# Swapping side chains on a nanobody against ribosomal protein bL21

The target is the bacterial large ribosomal subunit protein bL21.

Target sequence: MYAVVVTGGKQYRVSEGDVVYVEKLNAEVESTIELDNVLVVSKDNGELVVGKPVVEGAKVSAKVLAQGKEKKVIVFKYKRKKDYRKKQGHRQAYTKIQIEKINA

Starting nanobody, numbered sequentially along the chain: EVQLVESGGGLVRAGGSLRLSCAASLRIDPFSISIFGWFRQDPGKEREFVAAIFDPEGFTSYPDSVKGRFTISKDNARNAVYLQMNNLKPEDTAVYYCAVIRINWRTRSVSTYWGQGTQVTVSS

In silico complex, binder last:
């Protein structure tokens, strides 16, 4: 069984027991969170439940394992008014979670 | 607006193969997930899920009845979705529909679009 969830403006395919790095969530390490923007559930029998826009009553519980930042990503940008290339370092904050249960 | 055009259906002997195609004209929307699917329907019955592929993540899903025999794929350059059907059985005889389920997670809207269907007939 898996679910497709949206958090932090991104979509994630998750199964129970998965360790997933998601956009930063304001939750304490070792706490349990619920993700309720469940768009799709694919059951073990192959049944596909698609949300309208979310699957009503579906929730994904997860344990927060860590808070962190990714390595810098160097991005080249052109600025319209100055026509120059600017080098930017960007570290994306993330929350490491472990999926405990998909309740569908 | 989404337009779906199916092709590739026909008559085939049991054990044979067919490849269905679905031209899927989609507007670009960075805030949507799209589920491209194939469904099939016998007369007098509800449509049965056959295969799905999730855009942009690319993972797929199949019921047990077709797993290992059918493969869904997507060609983004051609805006096309394919269903490769191998080792066909008489039980696979149905009208096959291409579908797109578009979920805009920003506006929280869901739209479902269906093609017109293409007949697949598997003779023994």
């Amino acid at each position: 069984m898996y679910a497709v969830v949206v958090t932090g403006g991104k979509q994630y395919r998750v199964s129970e027991g998965d360790v997933v790095y998601v956009e930063k969530l304001n939750a304490e390490v070792e706490s349990t969170i619920e993700l309720d923007n469940v768009l799709v559930v694919s059951k073990d029998n192959g049944e596909l439940v698609v949300g309208k826009p979310v699957v009503e009553g579906a929730k994904v519980s997860a344990k927060v394992l860590a808070q962190g930042k990714e390595k810098k990503v160097i991005v080249f940008k052109y600025k319209r008014k100055k026509d120059y290339r600017k080098k930017q370092g960007h570290r994306q904050a993330y929350t490491k979670i472990q999926i405990e249960k998909i309740n569908a | 607006e989404v337009q779906l055009v199916e092709s590739g259906g026909g008559l085939v002997r049991a054990g044979g193969s067919l490849r269905l195609s679905c031209a899927a004209s989609l507007r670009i929307d960075p805030f949507s997930i799209s589920i491209f699917g194939w469904f099939r329907q016998d007369p007098g019955k509800e449509r049965e899920f056959v295969a799905a592929i999730f855009d942009p993540e690319g993972f797929t899903s199949y019921p047990d009845s077709v797993k290992g025999r059918f493969t869904i794929s997507k060609d983004n350059a051609r805006n096309a979705v394919y269903l490769q059907m191998n080792n066909l059985k008489p039980e696979d005889t149905a009208v096959y529909y291409c579908a797109v389920i578009r979920i805009n997670w920003r506006t929280r809207s869901v739209s479902t679009y269906w093609g017109q269907g293409t007949q697949v007939t598997v003779s023994s």

All structures and binding outcomes here are computed predictions, and none is measured in the laboratory.

## 1. What does F59->L/I101->L do to the starting design?

This variant is predicted to weaken binding. In the starting binder, F59 in CDR2 lies against the target's V4 and R13, and I101 in CDR3 meets the target's V50. Both swaps keep hydrophobic character but change shape. The variant has no reliable placement, so contacts cannot show which swap is responsible. The start remains the running best.

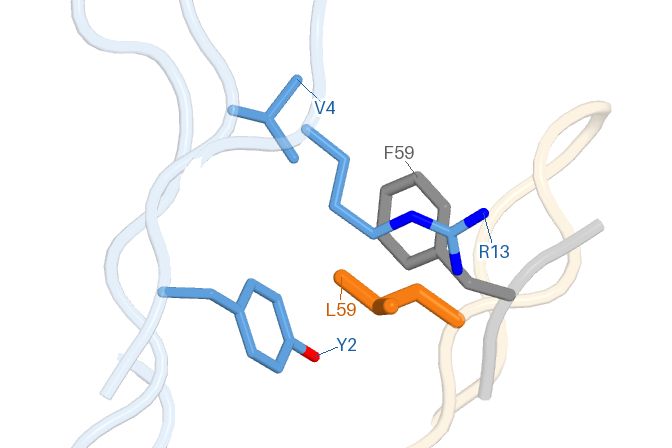
F59->L near target Y2, V4 and R13, with the old side chain gray, the new one orange and target residues blue. Each close-up shows one of several predicted models, with close polar atoms joined by dashes; the text counts only contacts that most of the models share.

## 2. How does F59->W/R108->L compare?

Predicted affinity is about the same. The binder's larger W59 keeps target V4 and R13 and also reaches Y12. In CDR3, L108 rests on target P53, which arginine only grazed, and binder I103 picks up V50 and P53. The added contacts bring no clear benefit, and neither swap is kept.

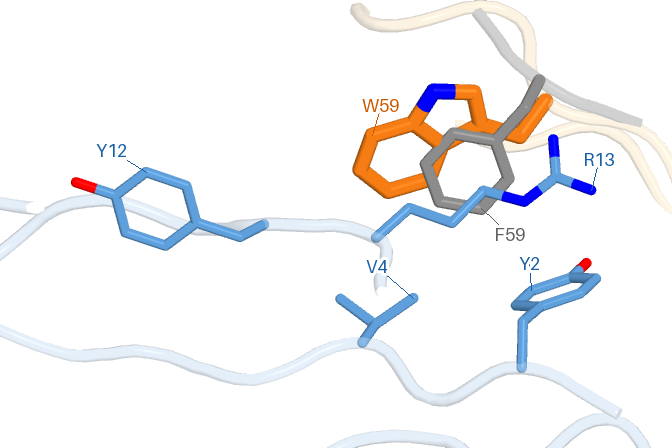
F59->W with target Y2, V4, Y12 and R13.

## 3. What comes of F59->D/W105->T?

The pair is computed to be unfavorable. The binder's W105, in CDR3, covers target V6 and G9, a surface that small, polar threonine would probably cover less well. Aspartate at 59 could in principle pair with target R13, but the docking is too uncertain to tell. The start stays in place.

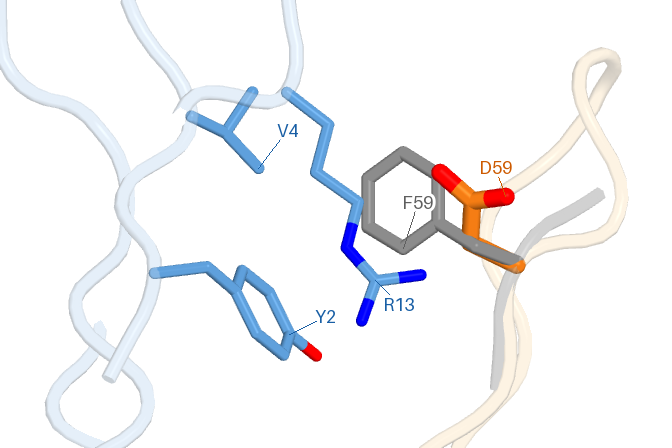
F59->D near target Y2, V4 and R13, with the variant laid onto the earlier design's pose.

## 4. What happens with I33->L/P56->L?

This variant is predicted to bind far more tightly. In CDR1, the binder's I33 contacted only target Q11, whereas L33 also reaches V4 and L39 and makes a backbone hydrogen bond to Q11. In CDR2, P56 hardly met Q11, but L56 spreads across target V4, Q11, Y12 and R13. Binder W105 gains Q11 and L39, and I103 gains P53, while E57 leaves Q11.

The two leucines plausibly bury more of the target's strand surface, though their shares cannot be separated. This becomes the running best.

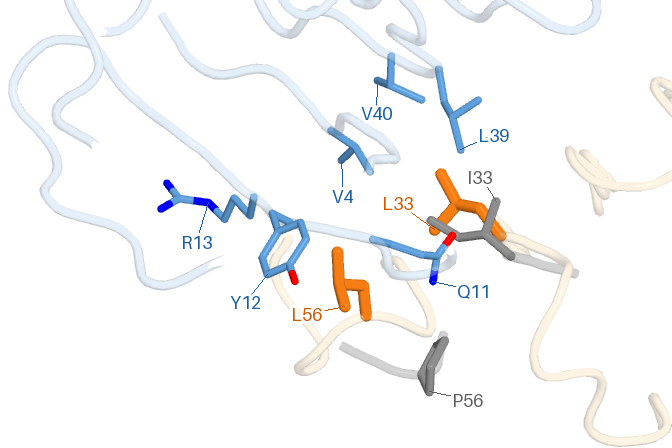
I33->L/P56->L with target V4, Q11, Y12, R13, L39 and V40.

## 5. Where does L33->T/F54->Y/F59->E/V110->Q lead?

Predicted affinity decreases sharply. In the running best, binder F54 in CDR2 sits on target V40 and L48, F59 on Y2, V4 and R13, and V110 in CDR3 on K52 and P53. These and L33 all become more polar, which may suit a largely hydrophobic surface poorly. No dependable complex emerges, and the swaps are dropped.

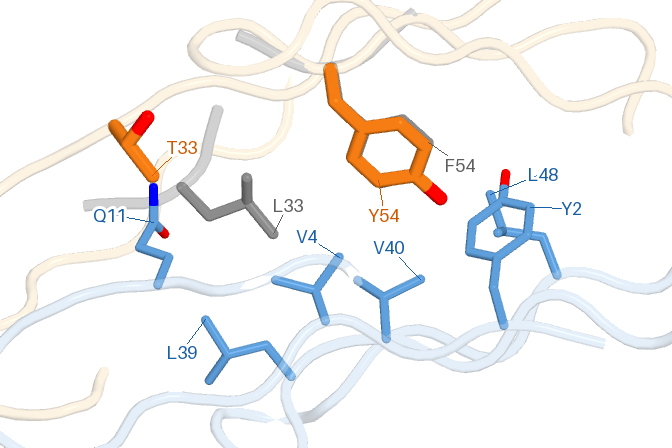
F54->Y and L33->T near target V4, Q11, L39, V40 and L48, with the variant laid onto the earlier design's pose.

## 6. How does L33->I/W105->Y/V110->R/T112->D fare?

These swaps are predicted to impair binding. Back as isoleucine, binder position 33 loses target V4 and the hydrogen bond to Q11, while L56 loses V4 and Y12. Y105 keeps tryptophan's partners, and position 112 stays off the interface.

Binder R110 gives up P53 but hydrogen bonds to the backbone of target V50 and G51, and E57 forms a salt bridge with target R13. These polar gains apparently fail to repay the losses, so the running best stands.

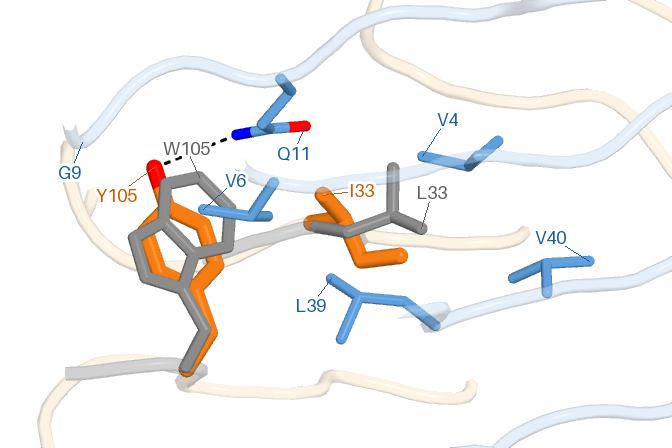
W105->Y and L33->I with target V4, V6, G9, Q11, L39 and V40.

## 7. What about S32->D/F54->I/L56->F/T60->V?

Predicted binding is essentially unchanged. The binder's backbone hydrogen bond to target Q11 moves from L33 to D32. Its I54 trades target V40 and L48 for Y2, V4 and R13, while I35 picks up V40. Binder F56 keeps only Q11 and R13, and V60 loses threonine's backbone hydrogen bond to target Y2. Gains and losses seem to cancel, and nothing carries forward.

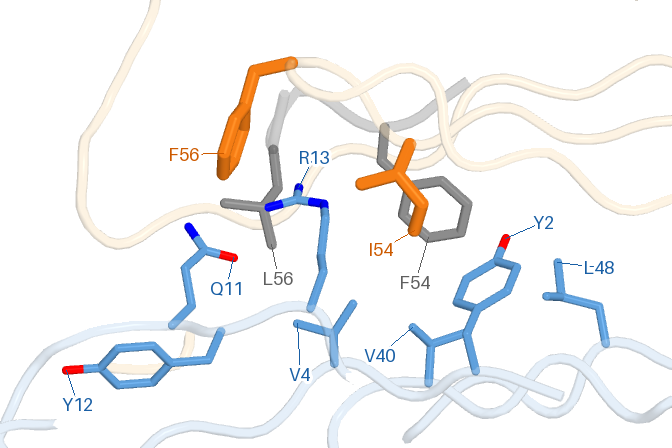
F54->I and L56->F with target Y2, V4, Q11, Y12, R13, V40 and L48.

## 8. What follows from F31->Y/W105->Y?

The variant is predicted to bind more weakly. Binder position 31, in CDR1, has no lasting target contact with either ring. Y105 retains target V6, Q11 and L39 and adds a hydrogen bond to Q11, but binder L33 loses its backbone bond to that residue. The exchange may be a poor one, or the smaller ring may bury less surface. Both swaps are discarded.

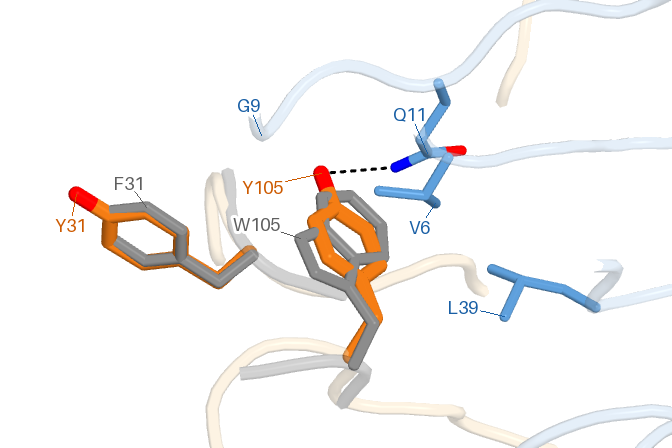
W105->Y and F31->Y, with target V6, G9, Q11 and L39.

## 9. How does S32->Q/L33->Y/S61->I/R108->M change things?

The combination is computed to be strongly unfavorable. Isoleucine cannot make the side-chain hydrogen bond that binder S61, in CDR2, offers target S42. Tyrosine may also be too bulky for the place L33 fills among target V4, Q11 and L39. With no trustworthy pose these remain guesses, and the running best holds.

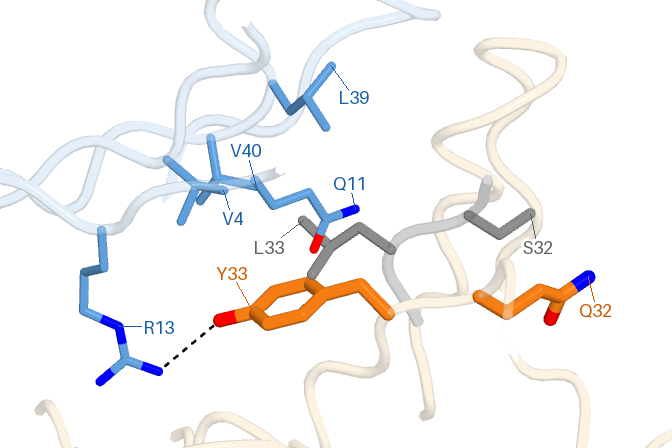
L33->Y and S32->Q with target V4, Q11, R13, L39 and V40.

## 10. What is the effect of S32->R/F54->I/I101->V/W105->F?

Together they are predicted to weaken binding greatly. Binder R32 only brushes target Q11, I54 exchanges L48 for Y2, V101 meets V50, and F105 keeps tryptophan's partners. Elsewhere, binder L33 loses its hydrogen bond to Q11, L56 loses Y12, and I35 moves from V50 to V40. These modest shifts do not fully explain so large a drop. The variant is set aside.

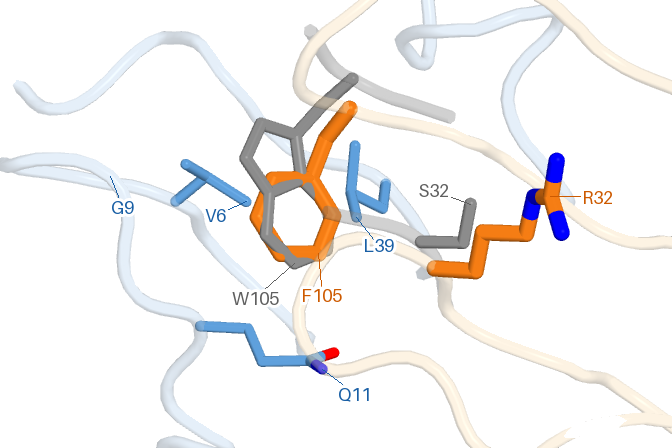
W105->F and S32->R with target V6, G9, Q11 and L39.

## 11. What does S32->A/L33->Y bring?

Predicted affinity decreases steeply, and the binder finds no convincing placement. Its S32 only skims target Q11, whereas L33 is closely engaged with V4, Q11 and L39. Tyrosine is therefore the likelier cause, although it is not tested alone. The running best is retained.

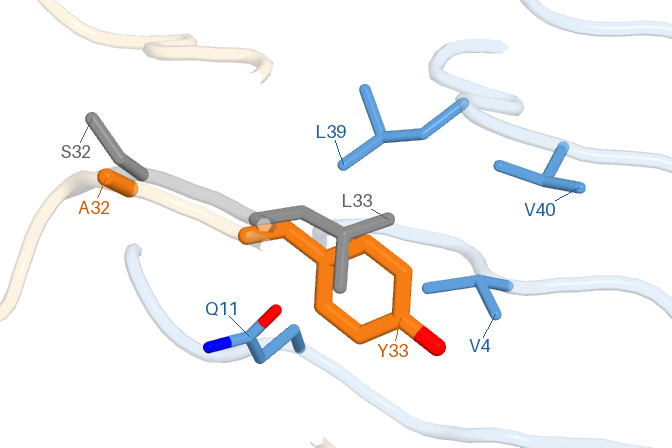
L33->Y and S32->A with target V4, Q11, L39 and V40.

## 12. How does L33->D/S61->D turn out?

This pair is predicted to impair binding severely. Aspartate at binder position 33 would put a charge against the target's hydrophobic V4 and L39, likely at a cost in lost hydration. At 61 it could disturb the hydrogen bond to target S42. The pose is too uncertain to check either idea, and neither swap stays.

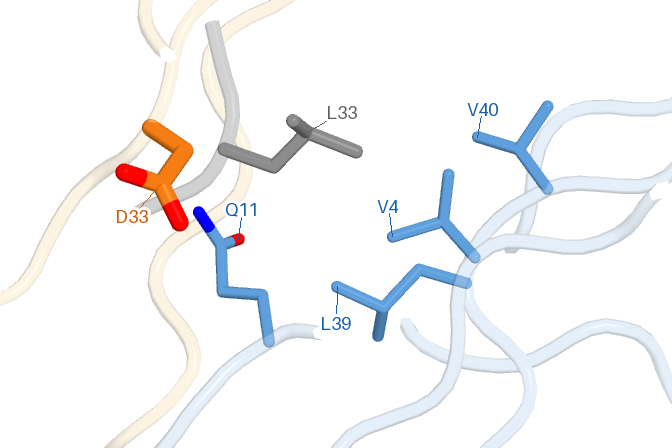
L33->D near target V4, Q11, L39 and V40, with the variant laid onto the earlier design's pose.

## 13. What happens with L33->Y/F54->L/L56->H/F59->M?

The variant is predicted to bind much more weakly. Binder Y33 touches target V4 and V40 but gives up Q11 and L39. L54 and H56 hold no consistent contact, and M59 keeps Y2 and R13 without V4. Much of CDR2's hold on the target strands disappears, which probably contributes to the loss. The running best is unchanged.

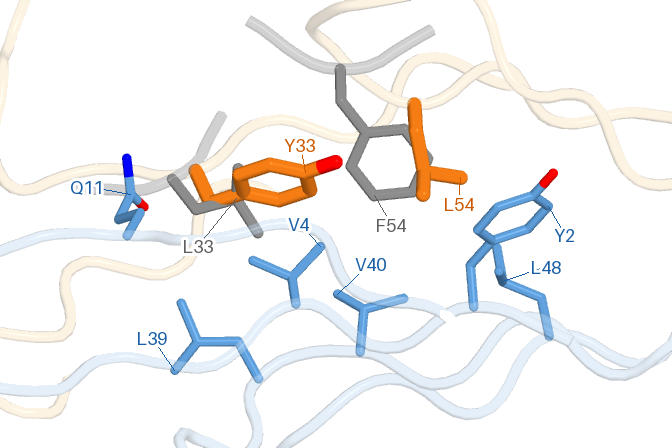
L33->Y and F54->L with target Y2, V4, Q11, L39, V40 and L48.

## 14. How does D29->L/S32->A/F59->G/S109->T compare?

These swaps are predicted to strengthen binding. Binder A32 takes over the backbone hydrogen bond to target Q11 from L33. G59 leaves target V4 and scarcely meets Y2 and R13, while binder F54 gains Y2 and L56 loses Q11. Positions 29 and 109 have no regular target contact before or after.

Glycine may let CDR2 settle differently, but the contacts do not clearly explain the gain, and no swap is isolated. All four enter the new running best.

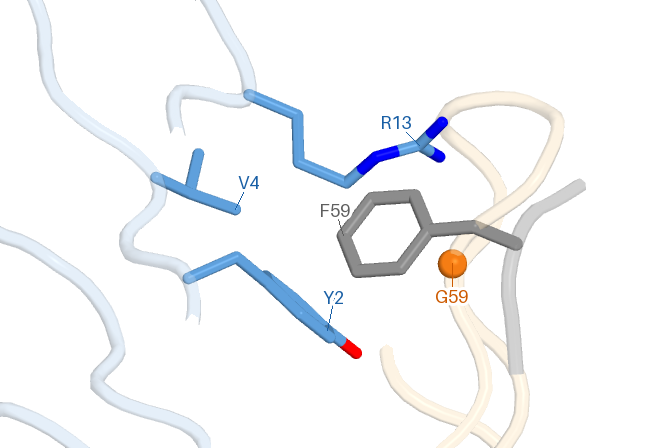
F59->G with target Y2, V4 and R13.

## 15. What comes of L33->G/A52->L/F54->W/I101->L?

Binding is predicted to weaken markedly. Glycine removes the binder side chain that meets target V4, Q11 and L39. Tryptophan adds bulk where F54 now sits on target Y2 and V40, as does leucine where A52 grazes L48. A cavity and crowding are both plausible, but no credible pose is available to confirm them. The swaps are left behind.

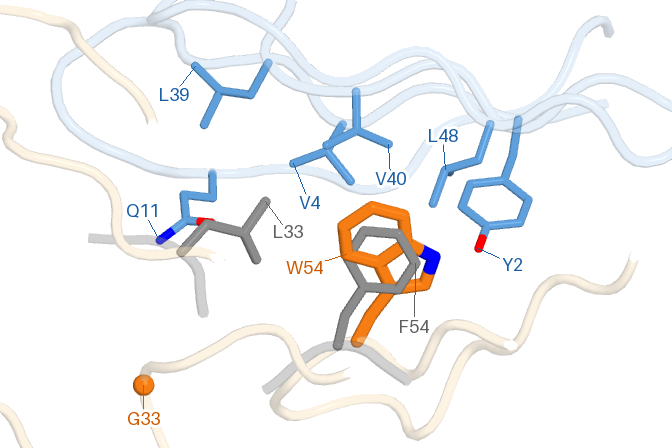
F54->W and L33->G near target Y2, V4, Q11, L39 and V40, with the variant laid onto the earlier design's pose.

## 16. Where does L56->V/G59->I/S61->D/I103->L lead?

This set is computed to be highly unfavorable. Valine shortens the binder side chain spanning target V4, Y12 and R13, and leucine reshapes the one spanning L39, V50 and P53. Position 59 regains bulk, and 61 gains a charge beside target S42. The docking is unreliable, so the cause is unresolved and the running best stays.

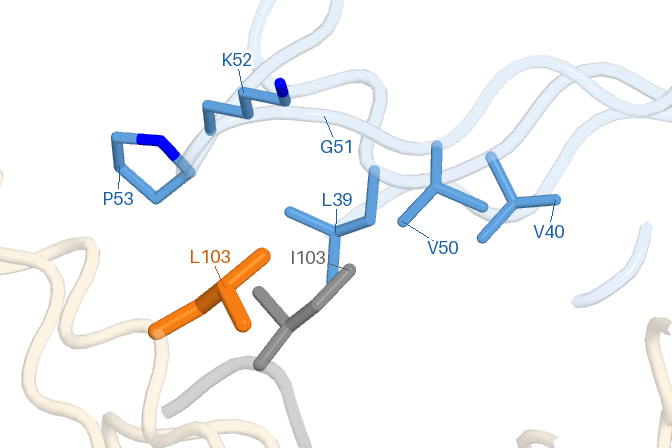
I103->L with target L39, V40, V50, G51, K52 and P53.

## 17. What does A52->L/F54->Y/S61->Y/R108->V do?

Predicted affinity decreases by a wide margin. Three CDR2 side chains grow near target Y2, V40, S42 and L48, and binder position 108 shrinks beside target P53. Crowding is a reasonable suspicion, though the complex is too poorly defined to show it. None of these swaps is kept.

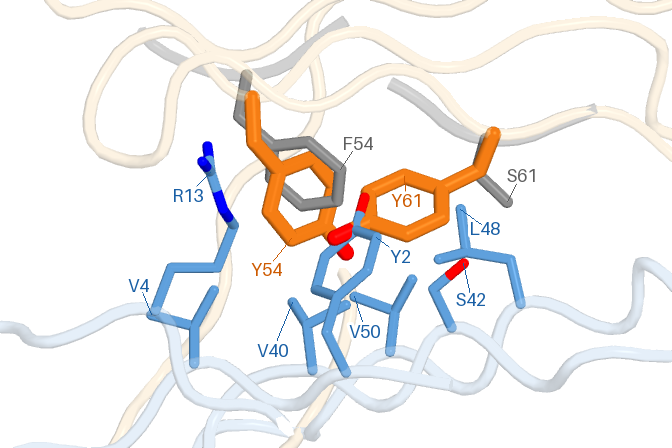
F54->Y and S61->Y near target Y2, V40, S42 and L48, with the variant laid onto the earlier design's pose.

## What the target asks of a binder

The best design overall is variant 14, which carries D29->L/S32->A/I33->L/P56->L/F59->G/S109->T. It is predicted to bind far more tightly than the start, with moderate confidence in the modelled interface.

Final sequence: EVQLVESGGGLVRAGGSLRLSCAASLRILPFALSIFGWFRQDPGKEREFVAAIFDLEGGTSYPDSVKGRFTISKDNARNAVYLQMNNLKPEDTAVYYCAVIRINWRTRTVSTYWGQGTQVTVSS

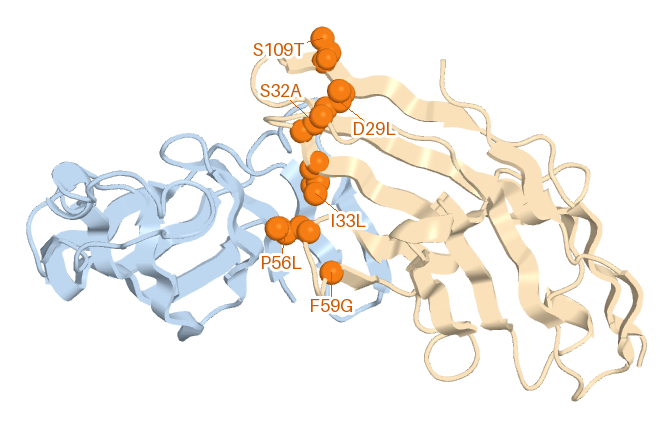
The whole final complex, with the target pale blue, the binder pale orange and side chains that differ from the start as orange spheres.

The predictions favor hydrophobic side chains of fitting shape over the target's strands. Binder L33 covers target V4, Q11 and L39, and L56 covers V4, Y12 and R13. Binder F54 meets Y2 and V40, with F49 on L48 and I35 on V50. In CDR3, W105 lies over target V6, G9 and L39, I103 bridges L39, V50 and P53, and V110 meets K52 and P53. Position 59 needs no large ring, since the best design has glycine there.

The favored design also has backbone hydrogen bonds from binder A32, E57 and T60 to target Q11, R13 and Y2, and a bond from S61 to target S42.

The predictions argue against replacing L33, W105 or S61, since every variant that does so fares worse, and against adding polar contacts at the expense of hydrophobic fit. Because swaps always come in groups, these position-by-position preferences remain inferences.